How do you grip an oily patch that is bordered by negative charge? That is the problem posed by this site on bacterial acyl carrier protein, where methionines and valines lie among aspartates and glutamates. A binder has to fit the nonpolar surface while getting along with the acidic groups beside it.

The target sequence: MSNREKYDTVFMETFGIGSEDLNADLQYQSIRAWDSVGHMALVAALEETFDIMLEMDDVVDFGSYETGFDTLKKYGVTF

The starting design, a 73-residue minibinder: SIRDQIFKLAKLYADMLSDVQAGEAEPERTPEVAEALRAAQSELSLLKAYVERSLGPERPLFEREVRKLMAQQ

In silico complex, binder last:
Amino acid sequence: MSNREKYDTVFMETFGIGSEDLNADLQYQSIRAWDSVGHMALVAALEETFDIMLEMDDVVDFGSYETGFDTLKKYGVTF
Amino acid sequence: SIRDQIFKLAKLYADMLSDVQAGEAEPERTPEVAEALRAAQSELSLLKAYVERSLGPERPLFEREVRKLMAQQ
């Protein structure tokens, strides 16, 4: 799987959503599944999938589906 | 700033702690609710470990902010 496909799969599996929901409007608390618990589950799944450890500021500033592309690039994940 | 990031982390922690405490206070649970509570408790444990690993001298500020946020909920 490409890194983009891995990234999308993490969101879909973590939040129980389909690819149609993966857009700029997908943000922290924009859906019920992306609450504080869902947020940490998302972070953990991304860390496992890409074998990275996010720093505090990246965890707290990961506010949307689209923000994550730039965040993960800092850790060597190319899209 | 580091101070701003501490406040954001405190908000995330307080929100999660509030959810866990509400679930723990529920006297009757379906299997689905019980599973959701276990997942939330597991994520809270991960966040606690993350906080302990990431904060040093900033921890008293984090703890005070969490207490303030919990008092408001």
């Amino acid at each position: 799987m490409s890194n983009r496909e891995k990234y999308d799969t993490v969101f879909m599996e973590t939040f129980g959503i389909g690819s149609e929901d993966l857009n700029a409007d997908l943000q922290y608390q924009s859906i019920r599944a992306w609450d504080s618990v869902g947020h940490m589950a998302l972070v953990a799944a991304l860390e496992e999938t890409f074998d990275i450890m996010l720093e505090m500021d990246d965890v707290v500033d990961f506010g949307s589906y689209e923000t994550g592309f730039d965040t993960l690039k800092k850790y060597g994940v190319t899209f | 700033s580091i101070r701003d990031q501490i406040f954001k982390l405190a908000k995330l922690y307080a929100d999660m702690l509030s959810d866990v405490q509400a679930g723990e206070a529920e006297p009757e649970r379906t299997p689905e609710v019980a599973e959701a509570l276990r997942a939330a408790q597991s994520e809270l444990s991960l966040l606690k470990a993350y906080v302990e690993r990431s904060l040093g001298p900033e921890r008293p500020l984090f703890e005070r902010e969490v207490r303030k946020l919990m008092a408001q909920q």

All structures and outcomes here are computed rather than measured, with each effect on binding judged by how a model rates the interface. Each round makes one substitution in the template, the best design so far.

## Round 1: L9D

With L9D, computed binding goes down sharply. Leu9, on the binder's first helix, rests against the target's Met56 and Val60, and with aspartate there the model cannot place the binder with confidence. The likely cause is the cost of pulling a charged group out of water and setting it against nonpolar side chains.

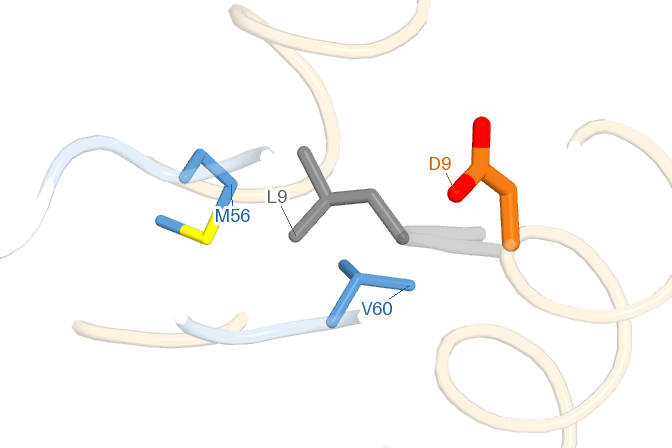
Close-up of L9D with target Met56 and Val60, showing the old side chain in gray, the new one in orange and the target's residues in blue. In every panel, a dashed line is a polar contact in that particular model; the text goes by what most predictions agree on, which may be fewer bonds.

## Round 2: R53I

R53I ranks far worse than the template. The binder's Arg53, on the second helix, only grazes target Met53, yet the isoleucine variant has no reliable docked position. A nonpolar residue might seem a natural neighbor for methionine, and so faint a starting contact does not explain the loss.

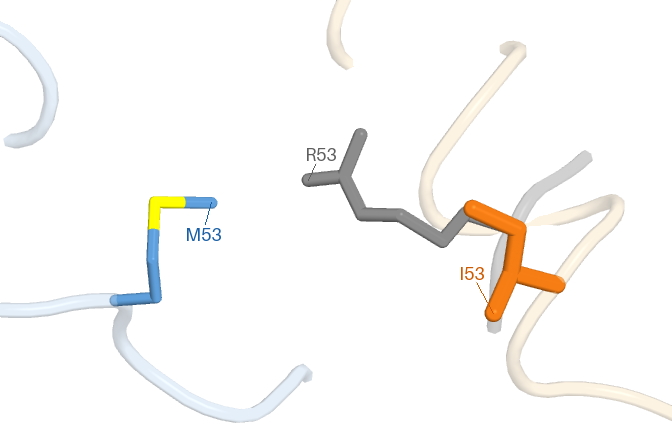
The R53I substitution beside target Met53.

## Round 3: D15L

The modelled interface deteriorates badly with D15L. Asp15, on the binder's first helix, lies at the fringe of target Tyr28, Gln29 and Ser36, and leucine leaves the binding geometry uncertain. These neighbors all carry polar groups and may suit aspartate better, though the contacts are too light to settle the matter.

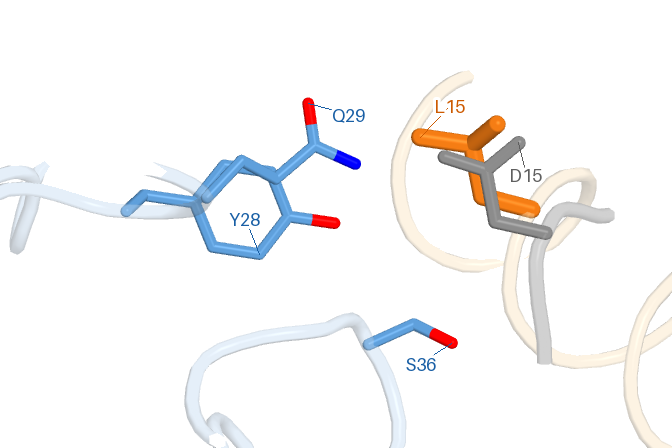
D15L with the target's Tyr28, Gln29 and Ser36.

## Round 4: K8A

K8A makes the modelled interaction weaker. The binder's Lys8, also on the first helix, lies against target Val60 and forms a salt bridge with Asp61. Lysine suits such a boundary, with a hydrocarbon stem for the valine and a positive tip for the acid. Alanine has neither the reach nor the charge, which may be why the model no longer finds a convincing complex.

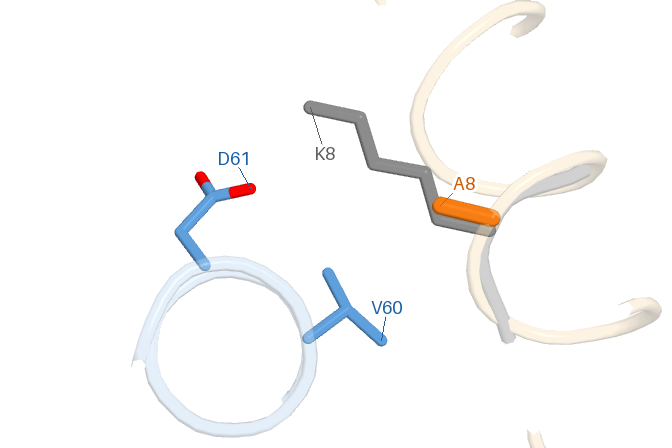
K8A next to target Val60 and Asp61.

## Round 5: S54M

By the model, S54M is far less likely to bind. Ser54, at the end of the binder's second helix, just brushes target Met56, and the variant cannot be docked with any certainty. Methionine could offer more nonpolar contact in principle, but there may be no room here for its length.

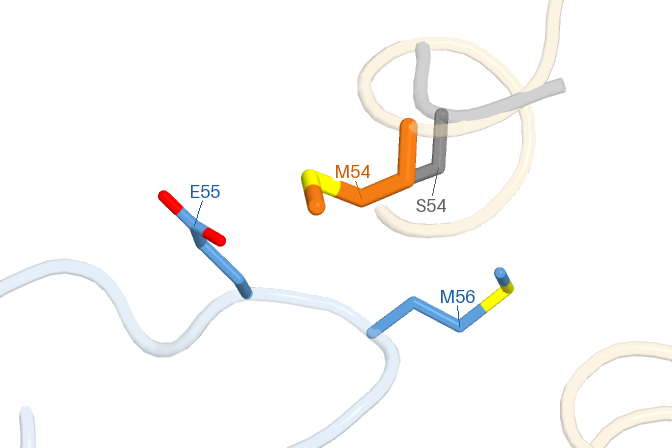
S54M with target Glu55 and Met56.

## Round 6: L12S

Computed binding falls steeply with L12S. From the first helix, the binder's Leu12 sits against target Ser36 and His39, while the serine variant has no dependable placement. A small polar side chain probably leaves a gap where leucine fits against the histidine ring. Even polar target residues can offer a surface for packing.

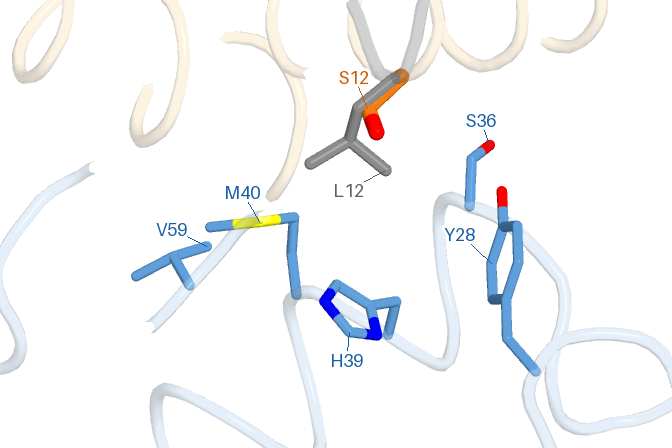
The L12S variant laid onto the earlier design's pose, with target Tyr28, Ser36, His39, Met40 and Val59.

## Round 7: A39D

A39D ranks about the same as the template. Ala39, on the binder's second helix, makes only glancing contact with target Val37, and aspartate finds no consistent partner. Its charge can presumably stay in water, unlike the one introduced at position 9. The starting design remains the template.

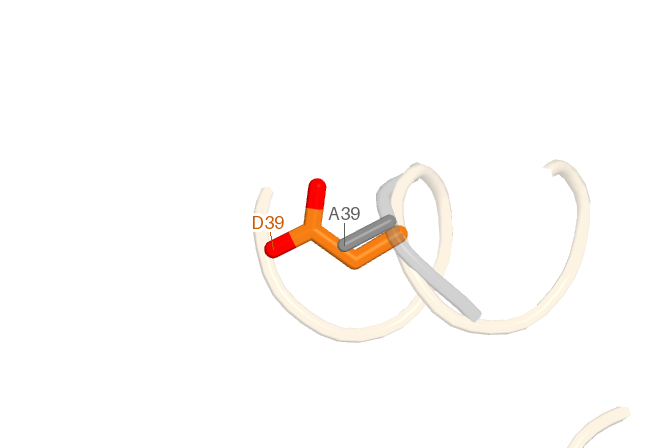
Close-up of A39D, with no target residue near enough to be drawn.

## Round 8: M16V

With M16V, the modelled interface improves greatly. Met16, on the binder's first helix, contacts target Ser36, Val37 and Met40 and makes a backbone hydrogen bond to Ser36. Valine keeps only the packing against Ser36 and Val37. Elsewhere on the binder, Asp15 gains a hydrogen bond to target Ser36, and Asp19 comes against target Val37 as Ala40 loses touch with it.

The shorter side chain may let this part of the helix settle more comfortably on the target, even though it touches less itself. M16V is carried forward.

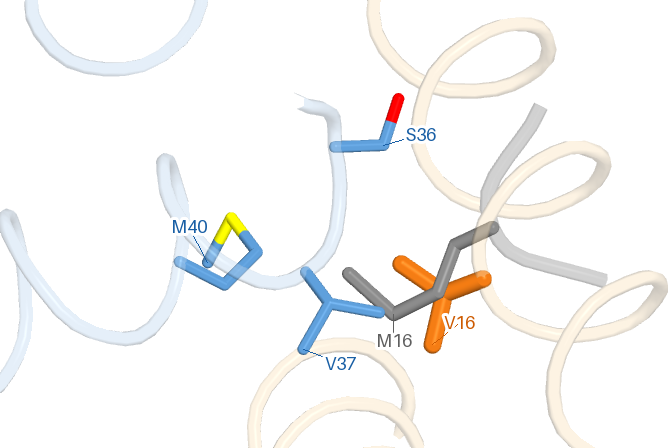
M16V among target Ser36, Val37 and Met40.

## Round 9: L46D

L46D ranks worse than the new template. Leu46, on the binder's second helix, covers target Met40 and Ala44, whereas aspartate loses Met40 and scarcely reaches Ala44. A short, charged side chain seems a poor cover for this nonpolar stretch, and the leucine stays.

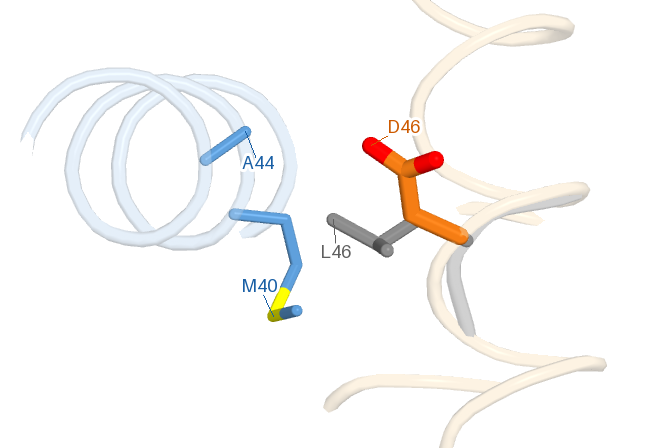
L46D opposite target Met40 and Ala44.

## Round 10: Y50I

The modelled interaction gets much stronger with Y50I. In the template, Tyr50 on the binder's second helix hydrogen-bonds to target Glu47 and the backbone of Leu54 while leaning on Met56 and Val59. Isoleucine gives up the hydrogen bonds and keeps the nonpolar contacts, and the binder's Arg53 now bonds to the Leu54 backbone instead. Farther off, binder Val16 loses contact with target Ser36, and binder Asp19 is no longer close to the like charge of target Asp35.

A compact aliphatic group plausibly fits Met56 and Val59 better than a long aromatic one, especially when a neighbor can satisfy the target backbone. Y50I joins the template.

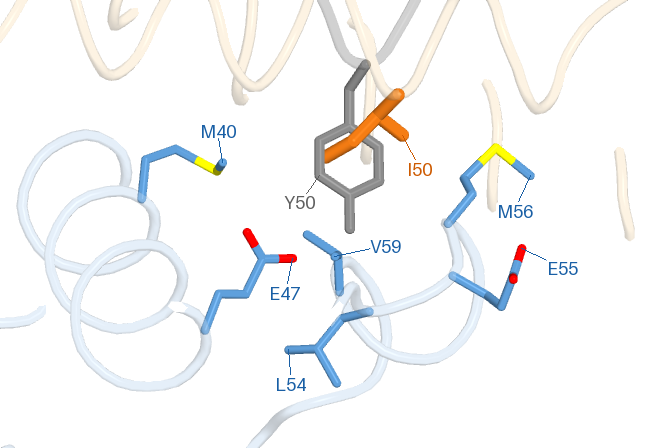
Y50I with target Met40, Glu47, Leu54, Glu55, Met56 and Val59.

## Round 11: L46R

L46R leaves computed binding essentially unchanged. Arginine keeps leucine's contact with target Ala44 but not with Met40. The hydrogen bond from binder Asp15 to target Ser36 disappears, as does the contact of binder Leu55 with target Met56. Meanwhile, binder Val16 returns to Ser36 and binder Asp19 again nears target Asp35.

Taken with L46D, this suggests that the position can accept a charge of the right kind. Arginine has a long stem for packing, and its positive end should suit an acidic target. The template keeps Leu46.

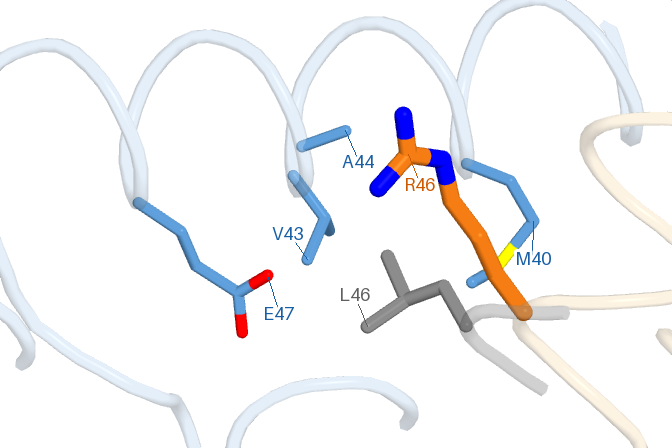
L46R facing target Met40, Val43, Ala44 and Glu47.

## Round 12: L55A

L55A sends computed binding far down. Leu55 lies in the loop after the binder's second helix and reaches target Met56. Trimmed to alanine, it leaves the model unsure where the binder belongs. Lost packing may contribute, but the same contact vanishes harmlessly in round 11, so the leucine may also support the binder's own shape.

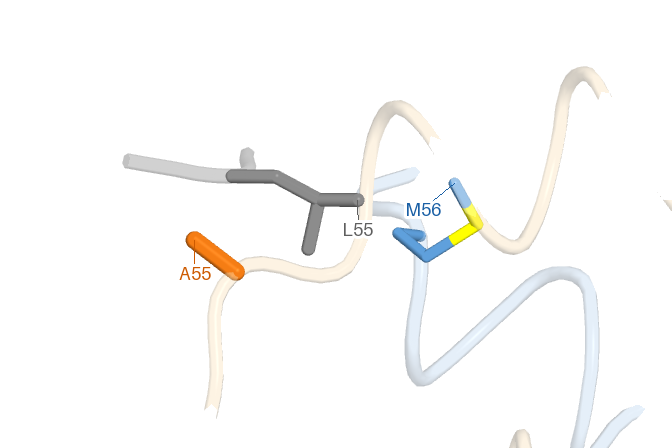
L55A beside target Met56.

## Round 13: D15I

The D15I variant ranks far worse. The binder's Asp15 now both touches and hydrogen-bonds to target Ser36. Isoleucine's side chain cannot make that bond, and no trustworthy complex emerges. The bond is unlikely to be the whole story, since round 11 loses it at no cost and D15L does badly before it forms. More probably, bulky nonpolar groups fit poorly at this polar edge.

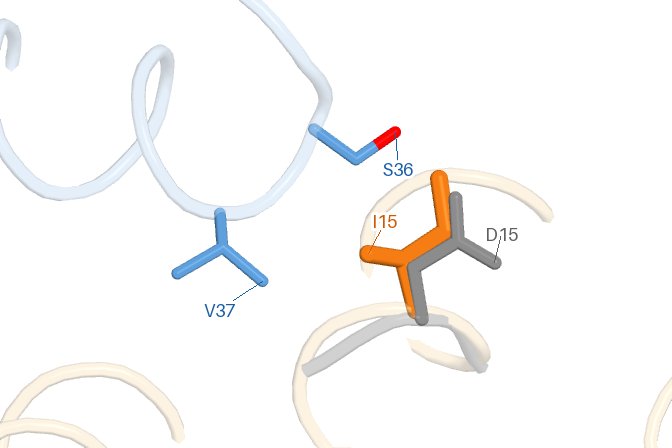
The D15I variant laid onto the earlier design's pose, with target Ser36 and Val37.

## Round 14: E43A

Computed binding goes up with E43A. Glu43, on the binder's second helix, lies across target Val37, Met40 and Ala41, none of which offers a countercharge. Alanine still meets Val37 and Met40, probably without the cost of partly burying an acid.

The binder's first helix adjusts too. Gln5 gains a hydrogen bond to target Asp57 and leaves Val60, Val16 takes over from Asp15 in contacting target Ser36, and Asp19 draws near target Asp35. E43A is kept in the template.

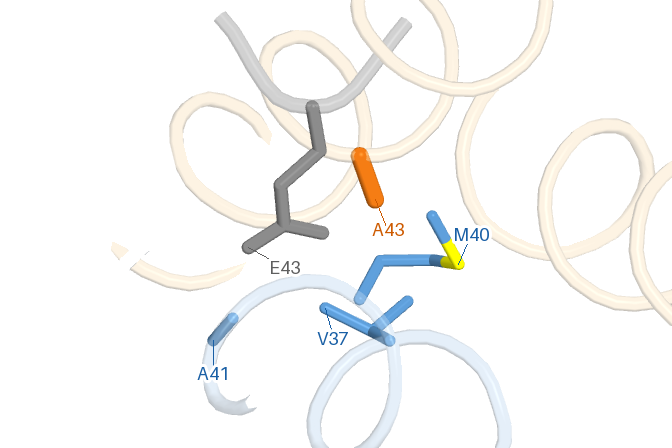
E43A against target Val37, Met40 and Ala41.

## Round 15: L9V

The modelled interaction holds steady with L9V. Valine meets the same target residues as leucine, Met56 and Val60, despite being a carbon smaller. Set beside L9D, this suggests that nonpolar character matters more here than exact size. Leu9 stays in the binder.

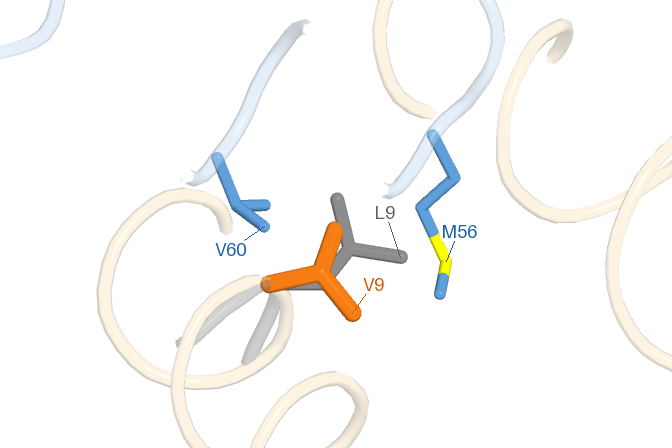
L9V with target Met56 and Val60.

## Round 16: D19Y

By the model, D19Y is about as likely to bind as the template. Asp19, on the binder's first helix, touches target Val37 and sits near the negative charge of Asp35. Tyrosine keeps the Val37 contact, removes the like-charge pairing, and both packs against and hydrogen-bonds to Asp35. The contacts look more favorable and do not explain the flat result. The substitution is not carried forward.

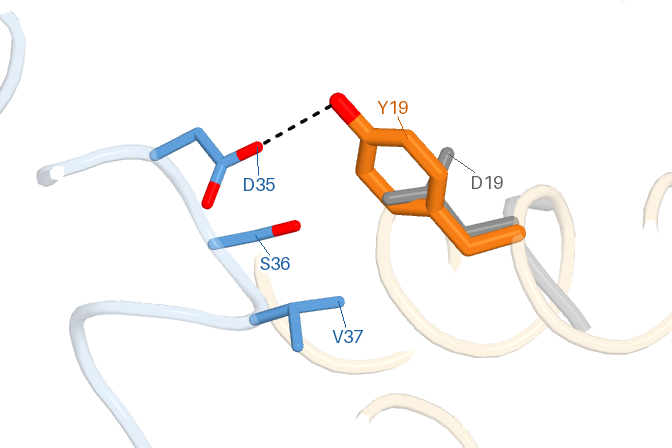
D19Y near target Asp35, Ser36 and Val37.

## Round 17: Q5V

Q5V makes no real difference to the ranking. Early in the binder's first helix, Gln5 lies against target Asp57 and hydrogen-bonds to it and to Asp61. Valine makes only packing contacts, with Met56 and Asp57. The new packing may offset the lost bonds, or those bonds may be worth little where water competes for them. The template is unchanged.

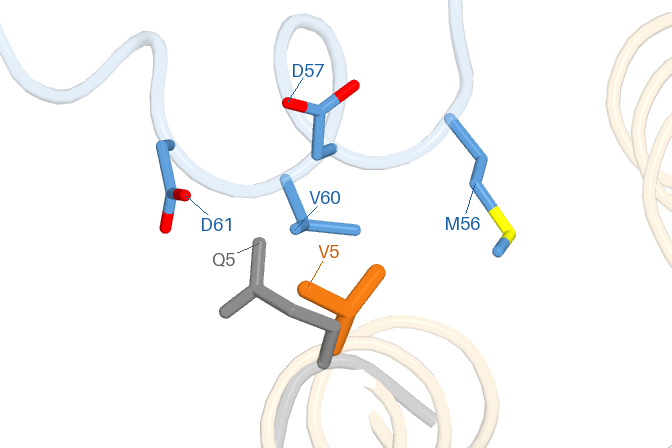
Q5V with target Met56, Asp57, Val60 and Asp61.

## Round 18: Q5K

With Q5K, computed binding stays level. In place of glutamine's hydrogen bonds, lysine forms a salt bridge with target Asp61 and runs along Asp57, Val60 and Asp61. The binder's Lys8 already pairs with Asp61, so another positive charge may add little. Together with Q5V, this points to a permissive position, and glutamine is retained.

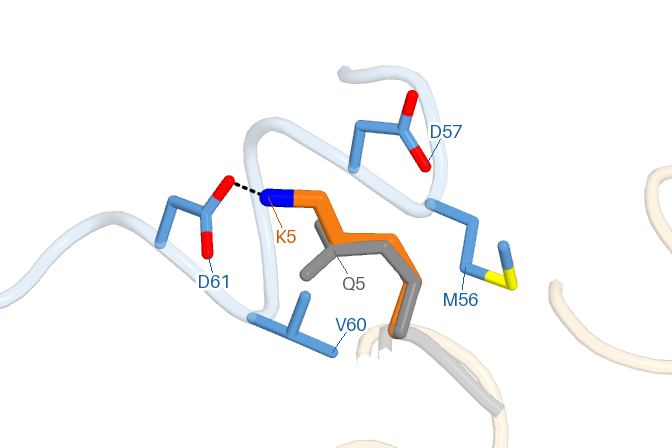
Q5K alongside target Met56, Asp57, Val60 and Asp61.

## Round 19: D19A

The modelled interface is about equally good with D19A. Alanine removes the charge near target Asp35 but keeps only a trace of the Val37 contact, and binder Gln5 stops packing against target Asp57. Since aspartate, tyrosine and alanine all rank alike, position 19 appears to contribute little either way. Asp19 remains.

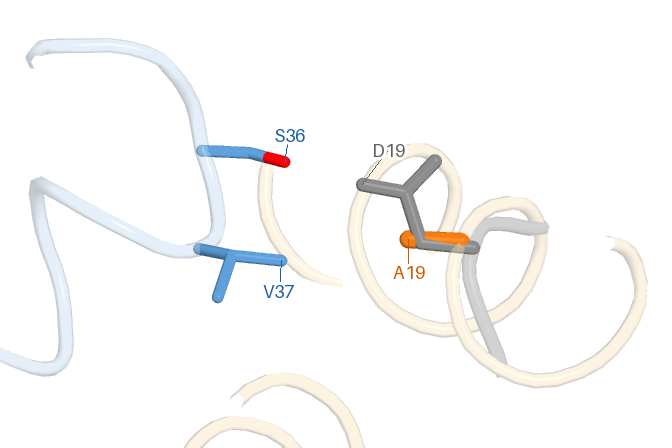
D19A beside target Ser36 and Val37.

## The resulting design

The best design overall is the template from round 14, M16V+Y50I+E43A. It ranks far better than the start, and its interface is predicted with confidence.

Its sequence: SIRDQIFKLAKLYADVLSDVQAGEAEPERTPEVAEALRAAQSALSLLKAIVERSLGPERPLFEREVRKLMAQQ

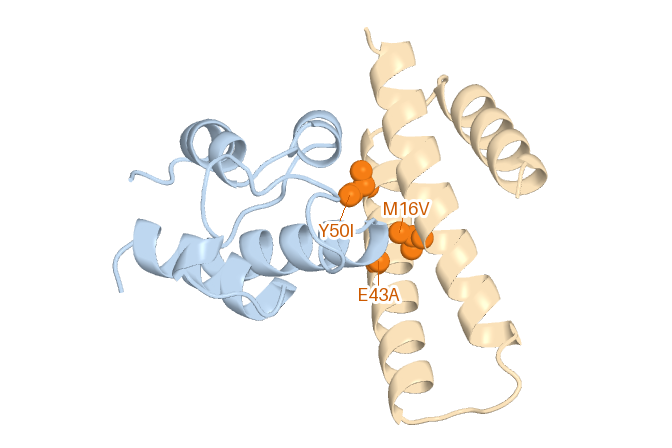
The whole final complex, with the target in pale blue, the binder in pale orange and the side chains that differ from the start as orange spheres.

## What this target wants from a binder

The predictions favor a nonpolar face built from both contacting helices. On one side, binder Leu9 and Ile50 cover target Met56, Val59 and Val60. On the other, binder Leu12, Val16, Ala43, Leu46 and the untested Leu47 cover the target helix around Val37 and Met40. Compact side chains do well in this core: valine is preferred to methionine at 16, alanine to glutamate at 43, and isoleucine to tyrosine at 50. Position 9 takes leucine or valine, and 46 takes leucine or arginine. Shrinking has limits, however, as leucine is strongly favored over serine at 12 and over alanine at 55.

Around that core, the model prefers the binder to keep its polar residues: Lys8 paired with target Asp61, Arg53 reaching the target's Leu54 backbone, Asp15 at the polar edge, and a small Ser54 beside target Met56. Binder positions 5, 19 and 39 tolerate every substitution tried, and new polar bonds at 5 or 19 bring no predicted gain.

What the predictions argue against is an acidic side chain facing the nonpolar patch from binder position 9, 43 or 46, a bulky nonpolar replacement at 15, 53 or 54, and cutting Lys8 back to alanine.